The target is a NUDIX hydrolase from Paracoccaceae.

Target sequence: MKQTAPEQFHPSPAKKSGSQIAALCWRMHRGRVQVLLITSRDTGRWIVPKGWPMVGKTAAEAAATEAWEEAGVQGALETDEPIGRYGYDKQRAAKAPLPCDVSVYALRVSALAEKFPERKERRRKWFDARKAARKVAEPELRSLLAGLCLDGQNLSQRPAQEKAT

Starting minibinder: MTADEARREKQRLLEALRADVNSPEAGRDLRRLLAIRDYFDASEMAELHTVLRELRRRARSPENAALIREVMREIR

Every structure and binding outcome here was predicted by computer, and none was measured.

## Step 1: R73M

As a result of R73M, predicted affinity rose sharply. In the binder's fourth helix, R73 had formed a salt bridge with target E121 but sat near the positively charged target R41. Methionine still packed against target R41, E118 and E121, so relief from repulsion probably outweighed the lost bridge. This design became the baseline.

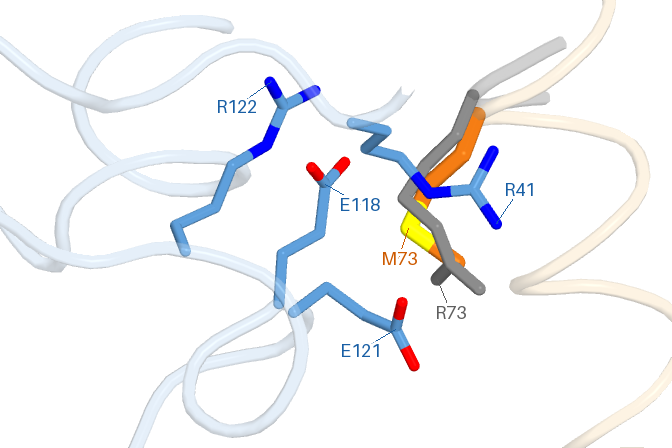
R73M, with the old side chain in gray, the new one in orange, and target R41, E118, E121 and R122 in blue. Here and below, any dashes link polar atoms that lie close in one sampled model; the description keeps to bonds found in a majority of the models.

## Step 2: A3D+R53M

Modelled affinity improved after A3D+R53M, and both mutations were kept. Position 3, in the first helix, made no steady contact before or after. In the third helix, M53 gave up arginine's contacts with target T65 and E69 but escaped the like charge of target K57. Binder I75 and R76 also gained backbone hydrogen bonds. Neither mutation can be credited alone.

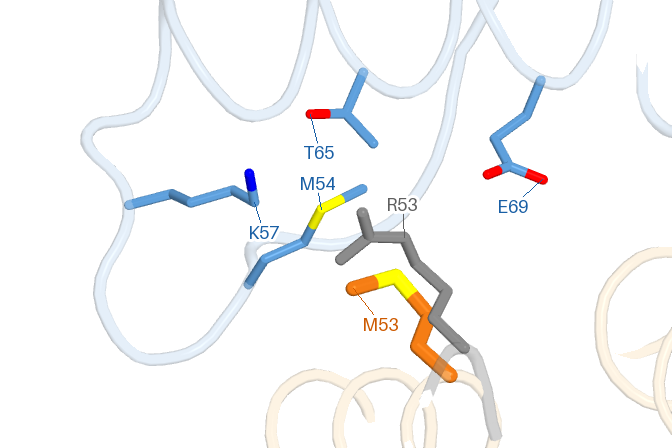
R53M beside target M54, K57, T65 and E69.

## Step 3: E70R

There was reason to expect that E70R made binding neither stronger nor weaker, so the baseline stayed. This fourth-helix position lost its salt bridge to target R41 and found no replacement, suggesting that the bridge contributed little.

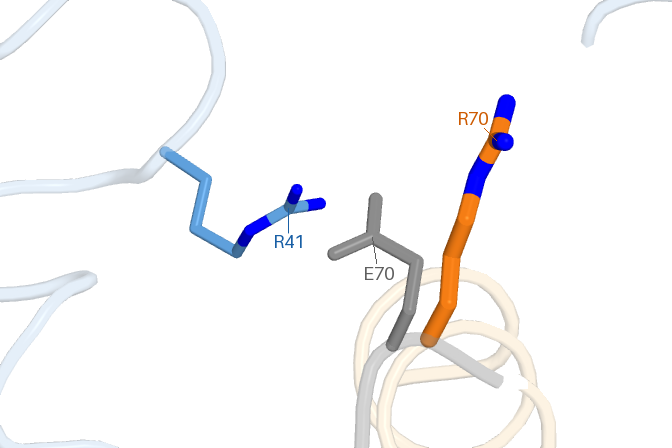
E70R beside target R41.

## Step 4: R76Y

Had R76Y gone ahead, the baseline would have been by far the better predicted binder. The terminal arginine had formed salt bridges with target E66, E70 and E118, while the variant could not be placed reliably. Neutral tyrosine presumably could not satisfy that acidic cluster.

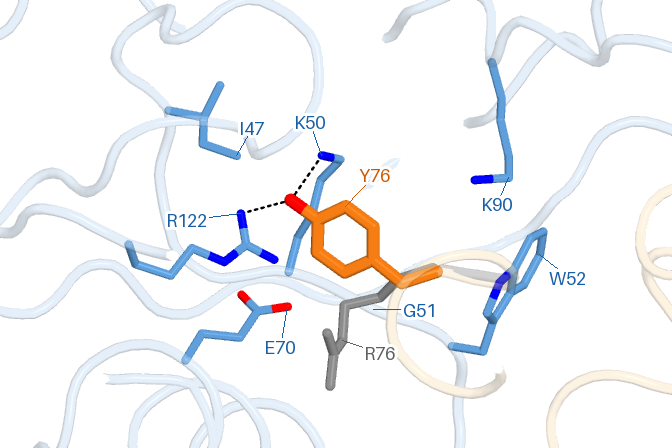
R76Y among target K50, G51, W52, E70, K90 and R122.

## Step 5: M73I

With M73I, computed affinity held, and methionine stayed. Isoleucine lay against the same target R41, E118 and E121, although binder E74 lost its bridge to R41. Either medium-sized nonpolar side chain seemed to suit the spot.

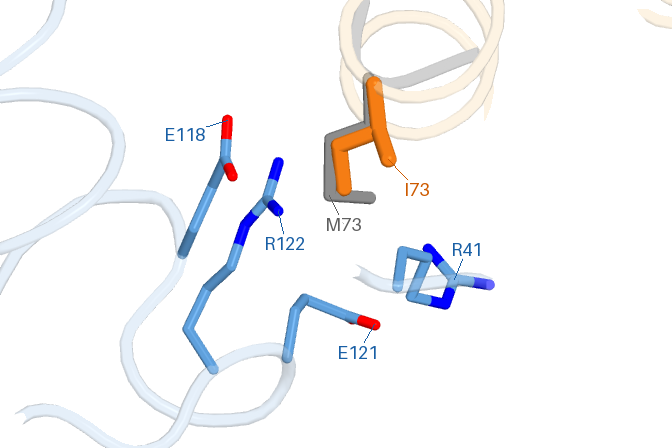
M73I beside target R41, E118, E121 and R122.

## Step 6: D41E+R69F

Predicted affinity was reduced after D41E+R69F, and the pair was dropped. Binder loop position 41 had no steady contact either way. In the fourth helix, R69 had grazed target P117, whereas F69 packed against P117 and E118. Binder R76 lost a backbone hydrogen bond to target K50, but other contacts appeared, leaving the decline without a clear explanation.

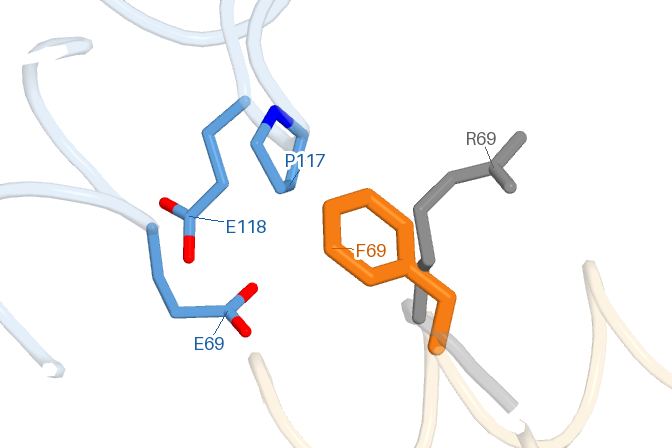
R69F beside target E69, P117 and E118.

## Step 7: D38Y+R56W

There was reason to expect much weaker binding from D38Y+R56W, which was discarded. In the second helix, D38 had hydrogen-bonded to the backbone of target A93 and A94, while R56, in the third, had paired with target E69. With two bulky aromatics in their place, no dependable binding arrangement emerged. Either mutation could have been responsible.

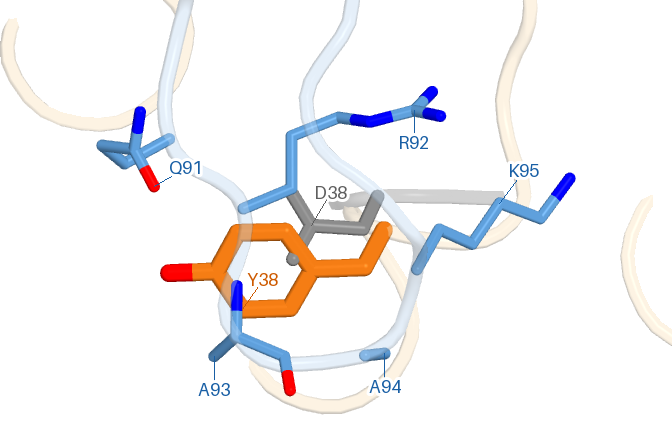
D38Y, with the variant laid onto the earlier design's pose, beside target Q91 through K95.

## Step 8: R69N+I75N

Had R69N+I75N been adopted, predicted binding would have fallen far below the baseline. N69 only brushed target P117, as arginine had. In the fourth helix, I75 had used its backbone to hydrogen-bond with target W52 and K90. N75 bonded to target R41 and D42 instead, and the binder shifted. The polar side chain may have encouraged a poorer arrangement, though it was not tested alone.

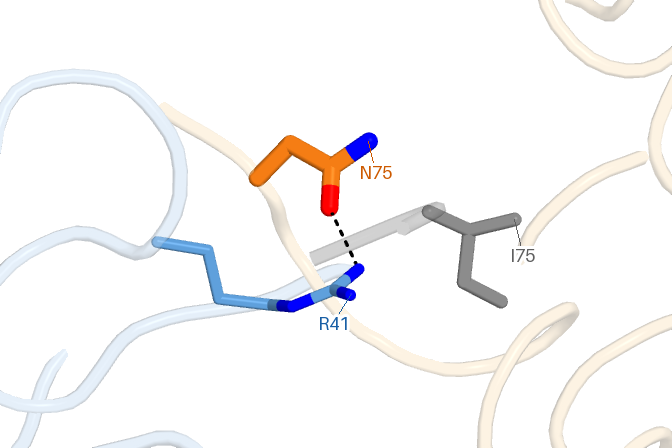
I75N beside target R41, with the old binder laid onto the new pose.

## Step 9: M73W+I75V

As a result of M73W+I75V, modelled affinity fell steeply, and neither mutation was kept. V75 preserved the backbone bonds to target W52 and K90, but W73 lost contact with target E118, and binder R76 lost its bond to target K50. Tryptophan may have been too bulky, or valine too small.

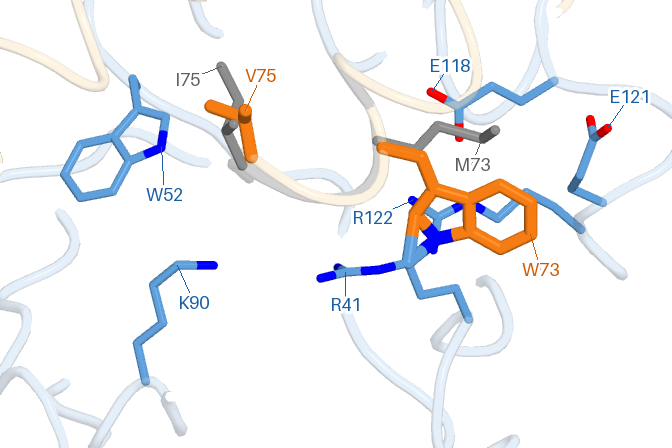
M73W+I75V among target R41, W52, K90, E118, E121 and R122.

## Step 10: E74S

Predicted affinity was essentially unchanged after E74S, so the baseline stood. The fourth-helix glutamate had formed a salt bridge with target R41, while serine only skimmed target R41 and K90. This second bridge to R41 also looked dispensable.

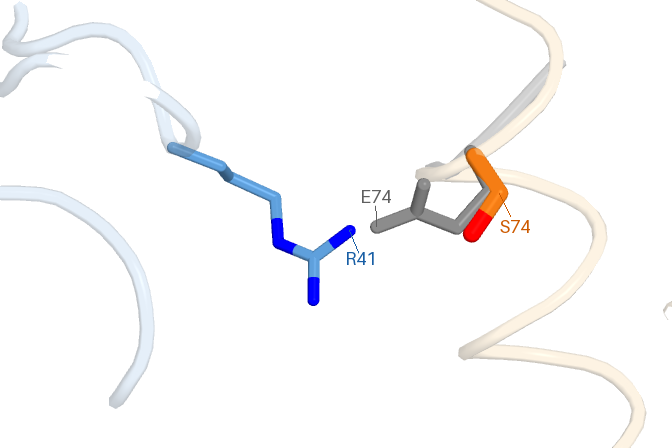
E74S beside target R41.

## Step 11: M45F

There was reason to expect similar binding with M45F, which was not retained. In the third helix, M45 had rested on target W52, and phenylalanine also reached target K90, R92 and L98. Losses elsewhere, including binder D38's hydrogen bond to target A94, may have offset the extra packing.

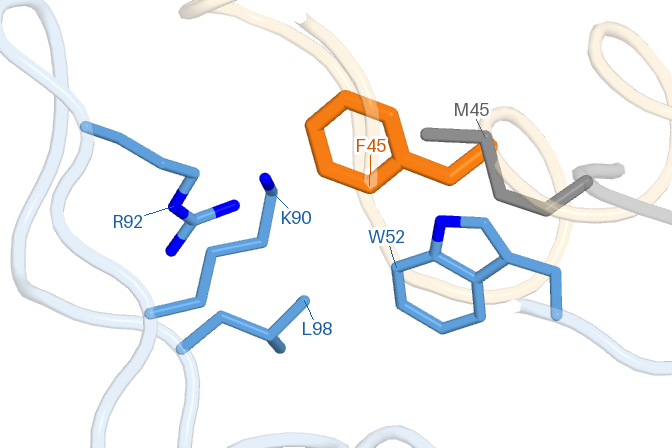
M45F among target W52, K90, R92 and L98.

## Step 12: M73E

Had M73E gone ahead, the baseline would have been the better predicted binder. Glutamate gained a salt bridge with target R122 but sat near the negative target E70 and E118. Arginine had also trailed methionine here, suggesting that this mixed patch repelled either charge.

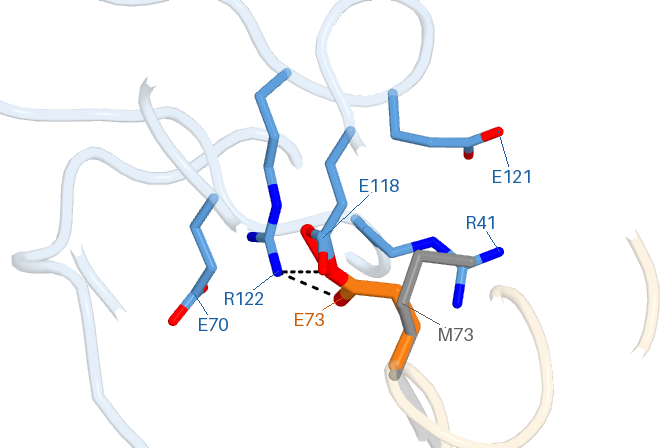
M73E among target R41, E70, E118, E121 and R122.

## Step 13: R56E

With R56E, computed affinity held, and the baseline stayed. Position 56 lost its salt bridge to target E69, but binder R69 picked up that partner, perhaps compensating. This tolerance hinted that D38Y drove the loss in step 7, although tryptophan at 56 could behave differently.

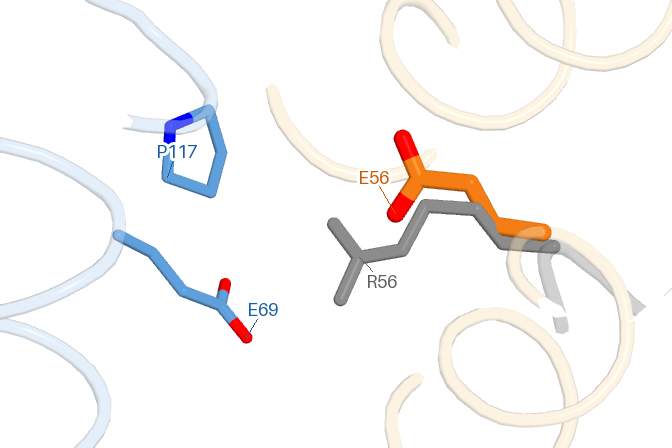
R56E beside target E69 and P117.

## Step 14: T50N

Predicted affinity improved after T50N, which joined the baseline. In the third helix, threonine had touched target V55 and hydrogen-bonded to its backbone. Asparagine kept both interactions, added a bond to the backbone of target P53 and packed against target M54. Its longer amide side chain, both a donor and an acceptor, probably fitted this loop better.

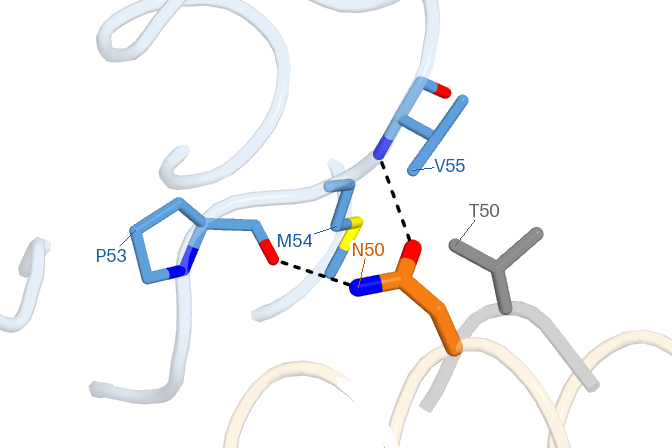
T50N beside target P53, M54 and V55.

## Step 15: A46V

There was reason to expect that A46V left binding about the same, and alanine stayed. Valine extended this third-helix position's contact from target W52 to P53 as well, but the added nonpolar surface apparently bought little.

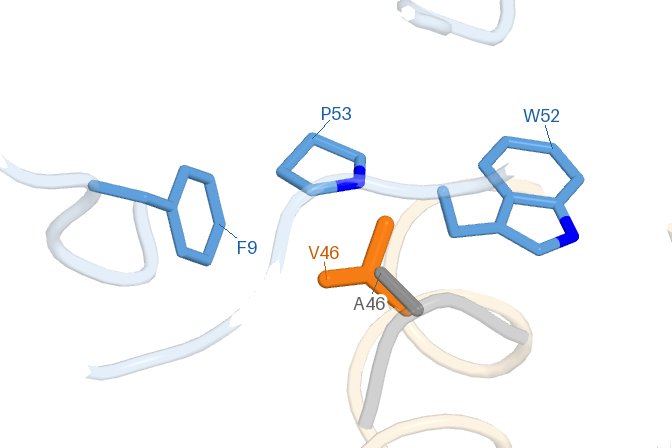
A46V beside target F9, W52 and P53.

## Step 16: E70A

Had E70A been adopted, it would have matched the baseline's predicted binding. Alanine removed both an attraction to target R41 and a repulsion from target E121, which may have cancelled out. As in step 3, the binder's glutamate seemed optional.

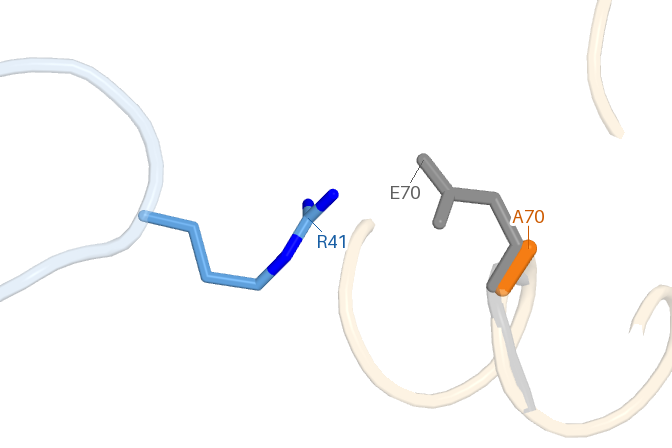
E70A beside target R41.

## Step 17: M45H+R76E

As a result of M45H+R76E, predicted affinity dropped sharply, and the pair was rejected. H45 still touched target W52 but lost target K90. E76 gained a bridge to target R122, yet put negative charge beside target E66, E70 and E118. That reversal was the likelier cause given step 4, though histidine may have contributed.

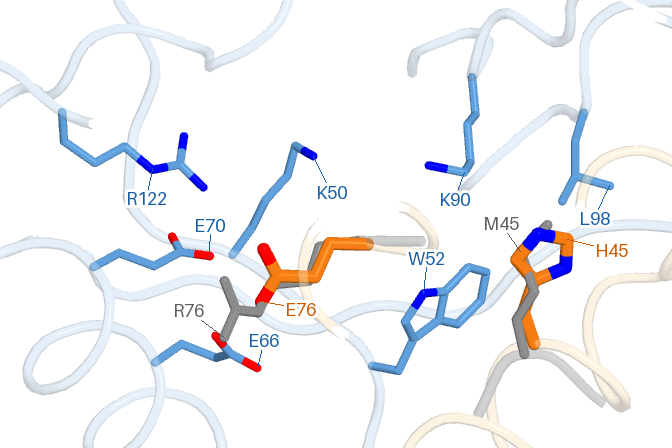
M45H+R76E among target K50, W52, E66, E70, K90, L98 and R122.

## What this target wants

The best design carried A3D+T50N+R53M+M73 in place of the starting residues and was predicted to bind far better than the start, with a confidently modelled interface.

Final sequence: MTDDEARREKQRLLEALRADVNSPEAGRDLRRLLAIRDYFDASEMAELHNVLMELRRRARSPENAALIREVMMEIR

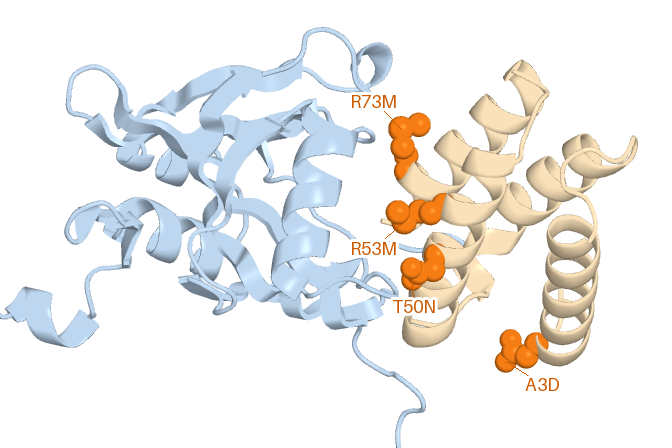
The final complex, with the target in pale blue, the binder in pale orange and the mutated side chains as orange spheres.

The predictions favor arginine at binder position 76, facing target E66, E70 and E118, and a medium-sized nonpolar residue at 73, where the target's opposite charges meet. They also favor asparagine at 50, hydrogen-bonding to the backbone of target P53 and V55.

Binder D38 and I75 look worth keeping for their hydrogen bonds, as does the combination of D3 and M53, though all were tested only in pairs. In the final model, D3 paired with target K95 and M53 rested on target M54. Around target W52, nonpolar residues at binder 45 and 46 fitted, but enlarging them brought no predicted gain. The salt bridges from binder 56, 70 and 74 were individually expendable.

The predictions argue against losing the positive charge at 76 or placing either charge at 73. Less certainly, they discourage bulky aromatics at 38, 69 and 73, and a polar or smaller residue at 75.